Changing a nanobody at its interface with a DjlA domain

The target is a co-chaperone DjlA N-terminal domain-containing protein from Myxococcota: MSGYDTEALTEGQLGALIEIMFLAAFADGEFSAQEQDNFREVVSRLGDSRLTSDVLSGLMLRAAVQLEREGRSARLAAARTELQDLDARRIALALAADVAGADGIESREREQLKETARALEISDAELARLVGQA

The binder starts as this nanobody, numbered sequentially like the target: EVQLVESGGGLVQPGGSLRLSCAASGRTFSSLSIGWFRQAPGQEREFVALIYANGGRTDYSDSAKGRFTISRDNAKNTVYLQMNSLKPEDTGVYFCAANYWDPDFKIYWGQGTQVTVSS

Co-folded model of the target and the binder:
């Protein structure tokens, strides 16, 4: 269970967190009902009052279109630019792992998490600890 | 389901202005976050501006900041994009879009309206 404190983050940083979570959950044209429920649960545990359902819908609409235009690598780089603080990047990666279904992460989801960690400049060793705990 | 219809596009000279409209019908408009996106020839759609349902919060792309204003009129079920100081690189088809999570995440697109900026 994750109870990360996001209230110190700017709206831009919070948006970058949500985008990273979206990229972790969204597989080629599909965001299943189970993935959507997990995503909502993770966001609920953050308890950040800025993350209302309409804000999430807007952020995810933008993220989906930008992913189609620019691809995962470019969107991860943009999110890294928003997340200058290492602790914020660690929170983002942990949330991505939570959304990806940490206990049953399939090889495609694991590969996407490795890409995310590299983009956020977080070591393979730290990612391995997050995935093993999840 | 939601239906979105764009209007207000046209031909304009650099430095000119246009106001686009996105009329929404179907589900409750006041609960929708609606965005404007554009597609230049040979490119994928790109984000321009987004207006959230509650609180009047807006987001803009870097290229739109300071020149474009997104607004909504809930009585008319319409979102507007006021585009000022238009440049040739703003040329493209402008789409509005909304999404739902019920039962699955799905994006609903309008048909688009052409904006052409040339001298």
């Amino acid at each position: 269970m994750s109870g990360y404190d996001t209230e110190a983050l700017t709206e831009g940083q919070l948006g970058a967190l949500i985008e990273i979570m979206f990229l972790a959950a969204f597989a080629d044209g599909e965001f299943s009902a189970q993935e959507q429920d997990n995503f909502r649960e993770v966001v609920s545990r953050l308890g950040d009052s800025r993350l209302t359902s309409d804000v999430l819908s807007g952020l995810m609409l933008r993220a989906a279109v930008q992913l189609e235009r620019e691809g995962r690598s470019a969107r991860l780089a943009a999110a890294r630019t928003e997340l200058q603080d290492l602790d914020a990047r660690r929170i983002a990666l942990a949330l991505a792992a939570d959304v990806a279904g940490a206990d049953g992460i399939e090889s495609r989801e694991r590969e996407q998490l490795k890409e995310t960690a590299r983009a956020l400049e977080i070591s393979d060793a730290e990612l391995a600890r997050l995935v093993g705990q999840a | 389901e939601v239906q979105l219809v764009e209007s207000g596009g046209g031909l304009v000279q650099p430095g000119g202005s246009l106001r686009l409209s996105c009329a929404a019908s179907g589900r409750t408009f006041s609960s929708l976050s609606i965005g404007w996106f554009r597609q230049a020839p040979g490119q994928e759609r790109e984000f321009v501006a987004l207006i959230y349902a509650n609180g009047g919060r807006t987001d803009y792309s870097d290229s739109a900041k300071g020149r474009f204003t997104i607004s909504r009129d809930n009585a008319k079920n319409t979102v507007y994009l006021q585009m000022n100081s238009l440049k040739p690189e703003d040329t493209g088809v402008y789409f509005c879009a909304a999404n739902y999570w019920d039962p699955d995440f799905k994006i609903y697109w309008g048909q688009g309206t052409q904006v052409t900026v040339s001298s």

All structures and effects here come from computer modelling, and none has been confirmed by experiment.

What do S30I in CDR1 and Y52F in CDR2 do to the starting nanobody? Prediction: they boost binding, and the variant becomes the current lead. Binder position 30 makes no steady contact in either form. Without its hydroxyl, the ring at 52 still lies on target V55 and G58 and adds L59. This nonpolar patch plausibly suits phenylalanine, though the two changes share the credit.

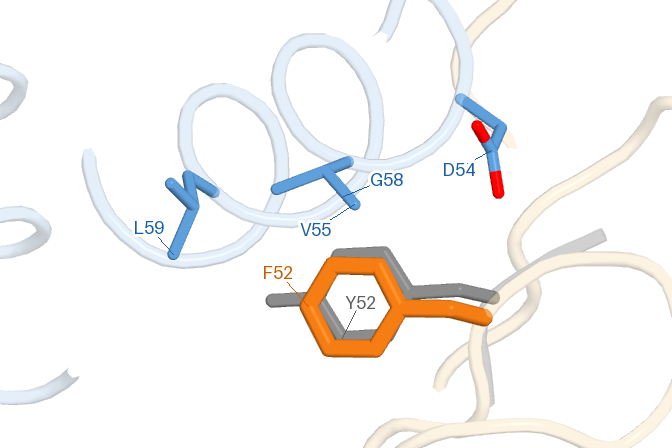
Y52F beside target V55, G58 and L59, with the old side chain gray, the new one orange and target residues blue. Throughout, dashed lines are the polar contacts of just the one model drawn; the text counts only contacts that most of the models share.

How does the current lead respond to N99T and P103G in CDR3? Prediction: the pair is neutral and is not kept. Threonine rests on target S57 and L61 as asparagine did, but lacks its hydrogen bond to the S57 backbone. G103 gives up a backbone bond to target R40. New hydrogen bonds from binder S33 and N54 may compensate.

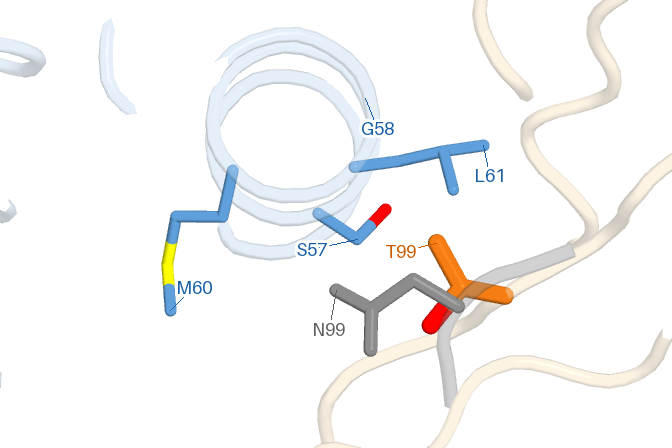
N99T near target S57 and L61.

What follows from W101R and F105G in CDR3? Prediction: binding weakens sharply. Binder W101 lay against target F31, Q36, F39, R40 and M60, and F105 against F31 and M60. The variant cannot be placed with confidence, so its contacts are unknown. A charged chain and a glycine are probably poor substitutes for two rings on this largely hydrophobic surface.

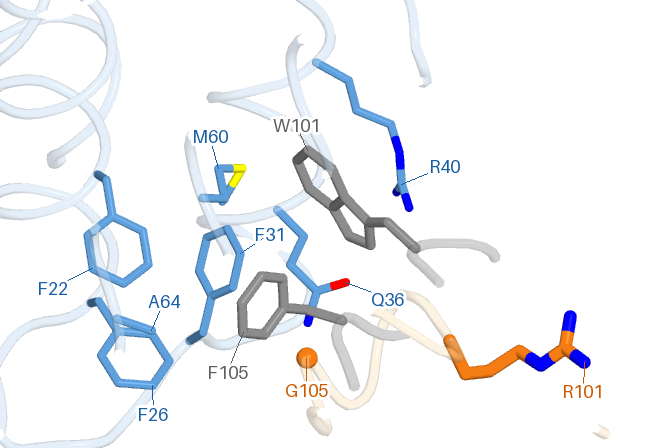
W101R and F105G laid onto the earlier pose, near target F31, R40 and M60.

What about T28D in CDR1 with N99T and D104P in CDR3? Prediction: this variant outperforms the current lead in silico and replaces it. Binder position 28 stays clear of the target, T99 keeps the contacts with target S57 and L61, and position 104 only grazes target Q36 before and after. Proline may stiffen the loop in a useful shape, but no change is isolated here.

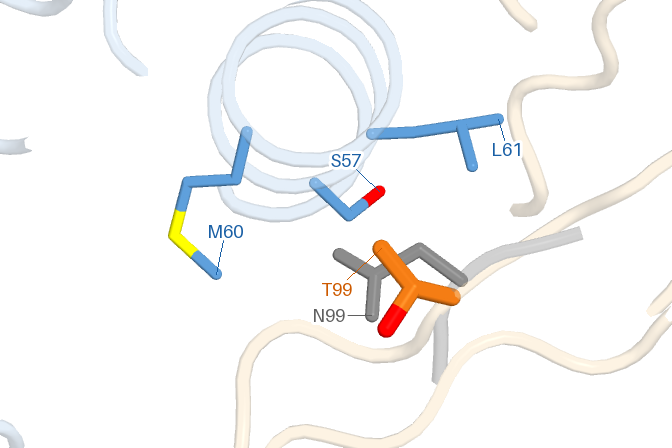
N99T with target S57, M60 and L61.

How does P103L in CDR3 fare alone? Prediction: it strengthens binding and joins the current lead. Proline sat against target Q36 and R40, whereas leucine engages R40 through a backbone hydrogen bond. With no new side-chain packing to explain the gain, a better-placed backbone is a possible cause.

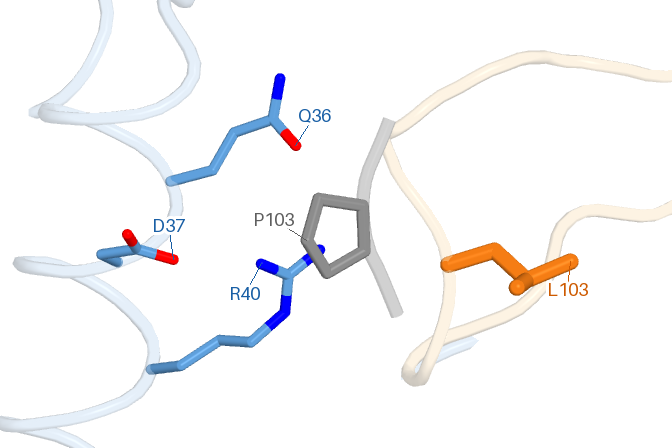
P103L near target Q36 and R40.

What happens with T99G, L103I and P104T, all in CDR3? Prediction: they are strongly deleterious, and the current lead stands. Glycine nearly loses the hold that threonine had on target S57 and L61. I103 retains the backbone bond to target R40, and position 104 remains marginal. Binder W101 also loses target V43, S53 and its backbone bond to R40, suggesting that a more flexible loop seats the tryptophan less well.

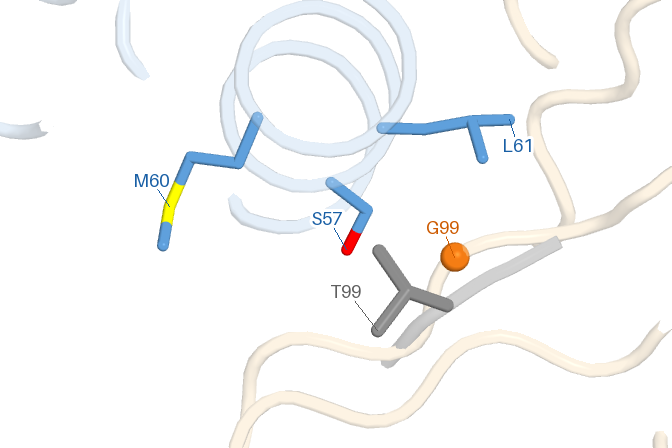
T99G beside target S57, M60 and L61.

How do A97S, W101Q and F105I in CDR3 compare? Prediction: the variant underperforms badly in silico. Binder A97 only brushed target L61, but W101 spanned target F39, R40, V43, S53, L56, S57 and M60, while F105 covered F31, M60 and A64. No reliable binding arrangement emerges. Losing both broad aromatic faces is the likeliest explanation, since glutamine is polar and isoleucine smaller.

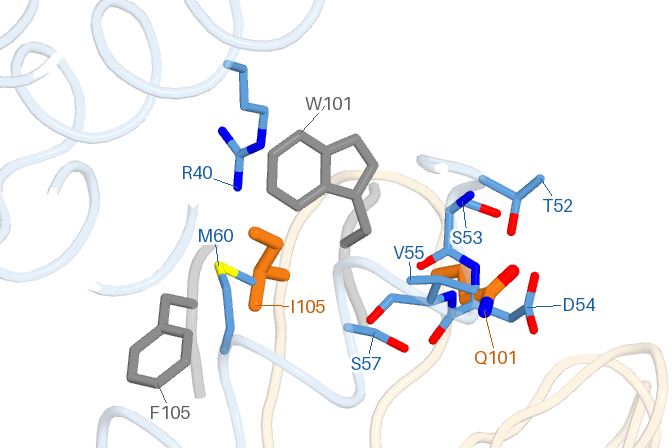
W101Q and F105I laid onto the earlier pose, near target R40, S57 and M60.

What comes of restoring two starting residues, with F52Y in CDR2 and P104D in CDR3? Prediction: binding is greatly diminished. Tyrosine keeps target G58 but loses V55 and L59. Aspartate, like proline, hardly reaches the target, so any harm from it probably comes through loop shape. Framework contacts with target E68 and R69 also disappear, and this pair alone cannot show which change is responsible.

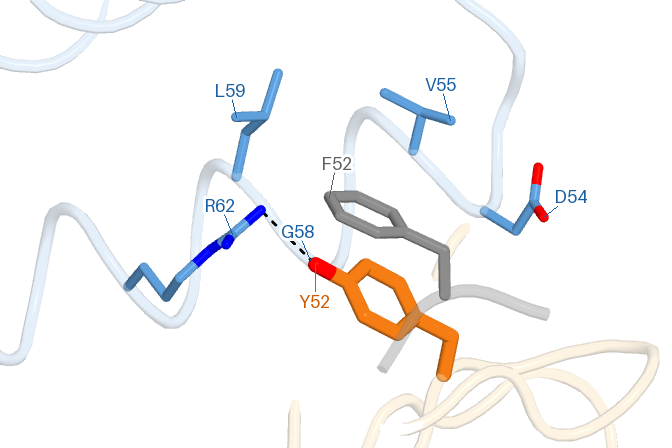
F52Y with target V55, G58 and L59.

What is the effect of A53D in CDR2 with L103W and P104N in CDR3? Prediction: binding weakens considerably. Binder A53 rested on target D54, so aspartate there puts two negative charges together. W103 trades a backbone bond to target R40 for packing on Q36, F39 and R40, while N104 loses even proline's faint contact. Charge repulsion and the missing proline could each outweigh the added packing.

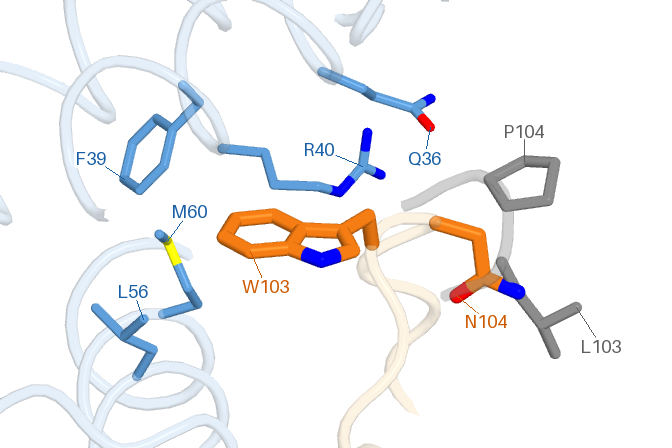
L103W and P104N near target Q36, F39 and R40, with the old binder laid onto the new pose.

How does the nanobody take S33A in CDR1 with A97P and F105L in CDR3? Prediction: the combination is highly deleterious. Alanine touches target S57 and L61 but cannot make serine's hydrogen bond to the target D54 backbone. Position 97 stays peripheral, though proline may distort the base of the loop. L105 keeps target F31 and M60 and reaches F22 and F26, but loses A64 and the backbone bond to Q36. The blame cannot be divided.

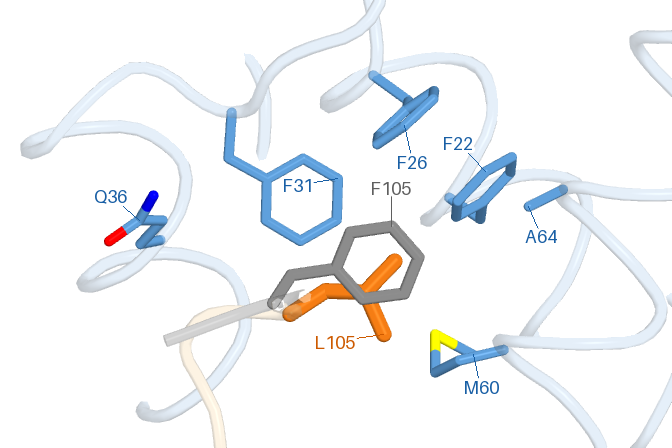
F105L among target F22, F26, F31 and M60.

What about S33P in CDR1 with Y100T and F105L in CDR3? Prediction: the variant underperforms the current lead in silico. Proline replaces serine's hydrogen bond with packing on target D54, S57 and G58. Binder position 100 has little contact either way. L105 holds target F31, M60 and the backbone bond to Q36, but again misses A64. Leucine may fill this site only partly, although the other changes could also contribute.

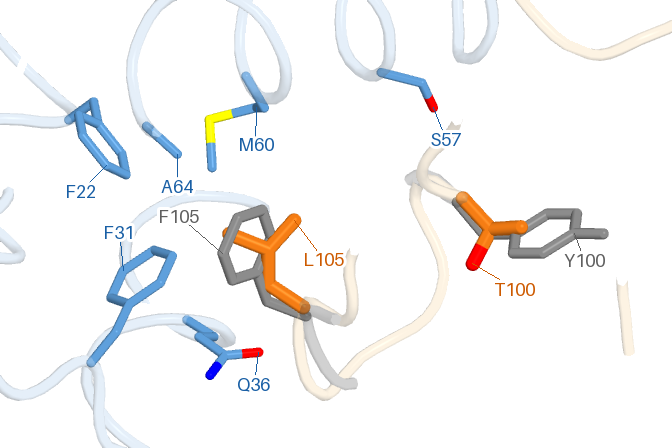
F105L and Y100T near target F31, S57, M60 and A64.

What do S33R, F52I and Y100L, one in each CDR, bring? Prediction: they diminish binding severely, leaving no trustworthy model of the complex. Binder Y100 only skimmed target S57 and M60, but S33 bonded to the target D54 backbone and F52 covered V55, G58 and L59. Arginine may be too long for the space so near that helix, and isoleucine lacks the flat face of a ring.

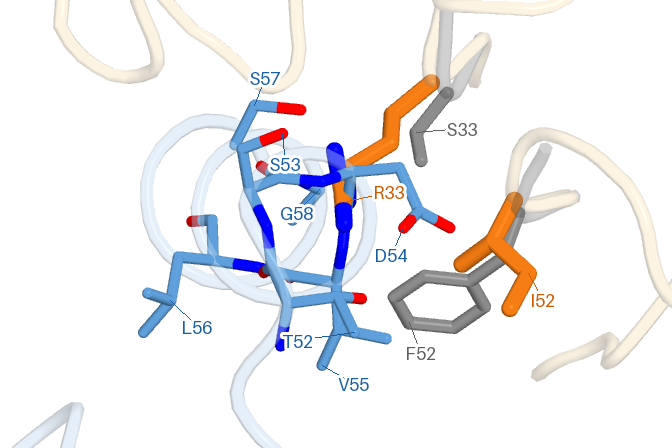
S33R and F52I laid onto the earlier pose, near target D54, V55, S57 and G58.

How does F105T in CDR3 fare alone? Prediction: it is strongly deleterious. Threonine touches target F31 and Q36 but loses M60, A64 and the backbone bond to Q36. Farther off, binder S33 lets go of the target D54 backbone. This single change suggests that the site needs a large hydrophobic side chain, and that filling it helps position the rest of the binder.

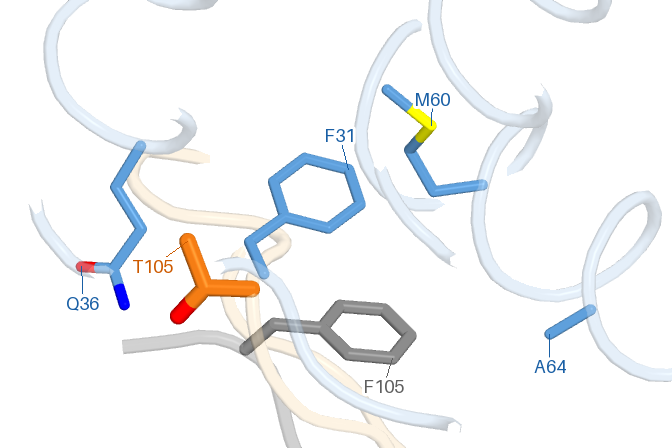
F105T with target F31, Q36, M60 and A64.

What results from F52Y and A53G in CDR2 with T99N in CDR3? Prediction: binding is about unchanged, so the current lead stays. Tyrosine keeps target V55 and G58 without L59, glycine loosens the contact with target D54, and asparagine retains target S57 without L61. These small losses appear tolerable together. Tyrosine is therefore acceptable in this setting, which casts more suspicion on P104D in the earlier pair.

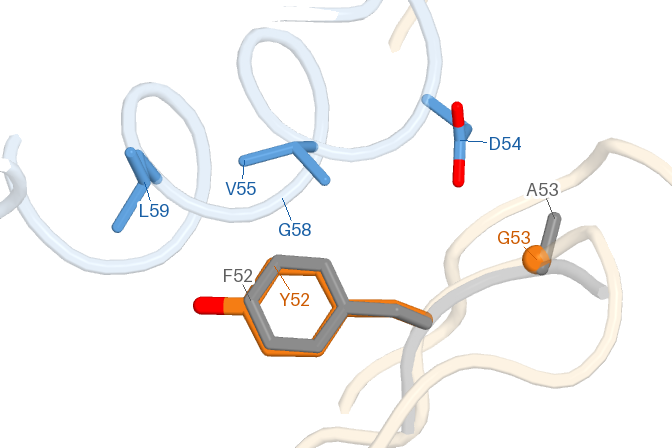
F52Y and A53G beside target D54, V55, G58 and L59.

What does W101G in CDR3 do by itself? Prediction: it weakens binding. Glycine only grazes target R40, S53, D54 and S57, abandoning the hydrophobic contacts with F39, V43, L56 and M60 and the backbone bond to R40. Tryptophan probably earns its place by covering that surface. The loss is milder than when positions 101 and 105 changed together, perhaps because binder F105 remains and now touches target L61.

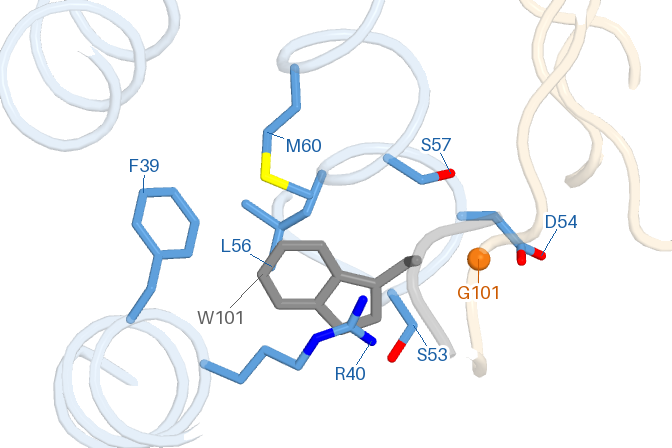
W101G near target F39, R40, L56 and M60.

How do S33H in CDR1 and F52M and A53L in CDR2 perform? Prediction: the variant falls far below the current lead in silico, and its placement is too uncertain to give contacts. The original residues met the target helix at D54, V55, G58 and L59. Histidine and leucine may crowd that close fit, while flexible methionine removes the ring, but their effects cannot be separated.

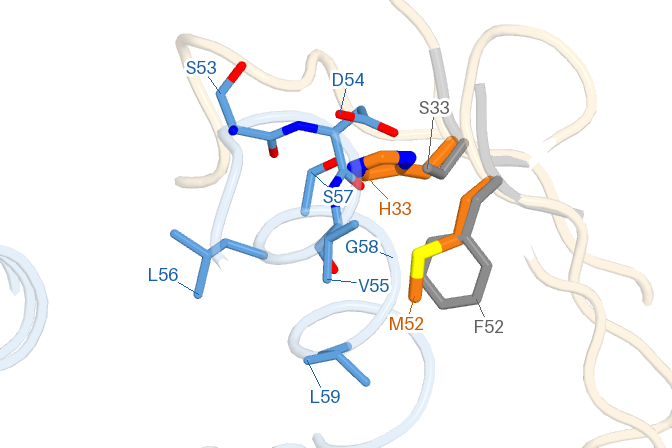
S33H and F52M laid onto the earlier pose, near target D54, V55, G58 and L59.

What is the effect of P104S alone in CDR3? Prediction: it diminishes binding sharply. Proline scarcely touched target Q36 and R40, and serine still brushes Q36, so local contacts do not explain the drop. Distant ones change, as binder S33 loses its bond to the target D54 backbone and framework Q43 its bond to target R69. Proline probably works by restraining the loop, consistent with the poor results of every variant that replaced it.

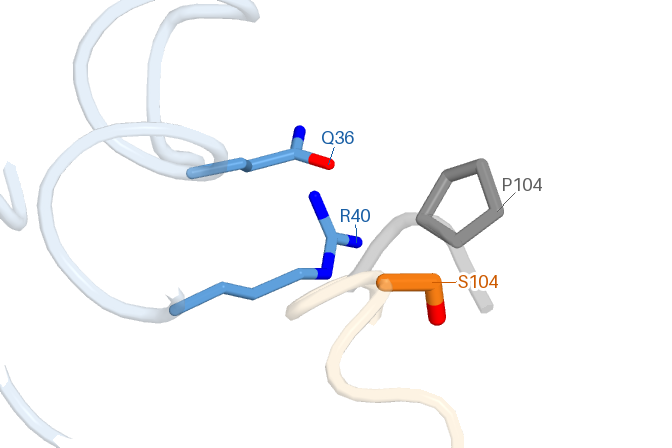
P104S near target Q36 and R40.

What happens with S33Y alone in CDR1? Prediction: it is highly deleterious. Serine's hydrogen bond to the target D54 backbone is lost, and the binder shifts so that tyrosine lies on target A33 and Q36. Framework contacts with target E68 and R69 are lost too. The original position seems to have no room for a large ring, in keeping with the variants carrying arginine or histidine there.

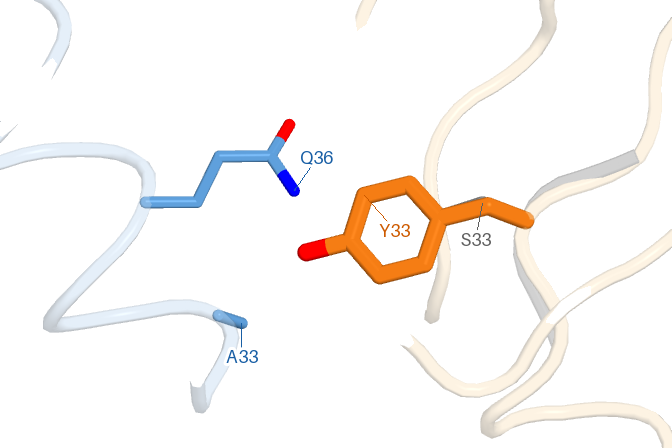
S33Y by target A33 and Q36, with the old binder laid onto the new pose.

The best design carries T28D, S30I, Y52F, N99T, P103L and D104P. It has a confidently modelled interface and far outperforms the starting nanobody in silico.

Its sequence is: EVQLVESGGGLVQPGGSLRLSCAASGRDFISLSIGWFRQAPGQEREFVALIFANGGRTDYSDSAKGRFTISRDNAKNTVYLQMNSLKPEDTGVYFCAATYWDLPFKIYWGQGTQVTVSS

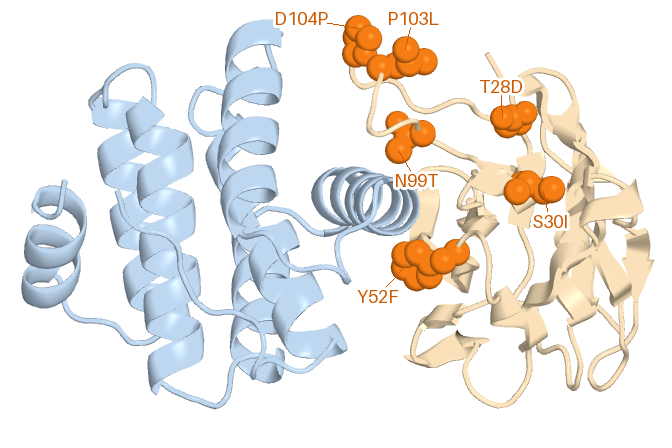
The whole final complex, with the target pale blue, the binder pale orange and side chains that differ from the start as orange spheres.

Against this target, the predictions favor two aromatic anchors in CDR3: binder W101 across target F39, R40, V43, L56 and M60, and binder F105 on target F31, M60 and A64. They also favor proline at binder 104, apparently for loop shape, and leucine over proline at 103, whose backbone bonds to target R40.

Along the target helix beginning near D54, the preferred binder has a small hydrogen-bonding serine at 33, an aromatic ring at 52, a small uncharged residue at 53, and threonine or asparagine at 99. Binder F37, F47, I107 and W109 add packing on target L61, R62, V65 and Q66, while binder E46, R57 and D59 form salt bridges with target R69, E11 and R62, respectively. These supporting positions were never varied, and D28 and I30 have no demonstrated role of their own.

Single changes give the clearest warnings: the predictions disfavor bulk at binder 33, stripping the ring from 101 or 105, and replacing the proline at 104. Combined changes argue more tentatively against a negative charge facing target D54 and against glycine at binder 99.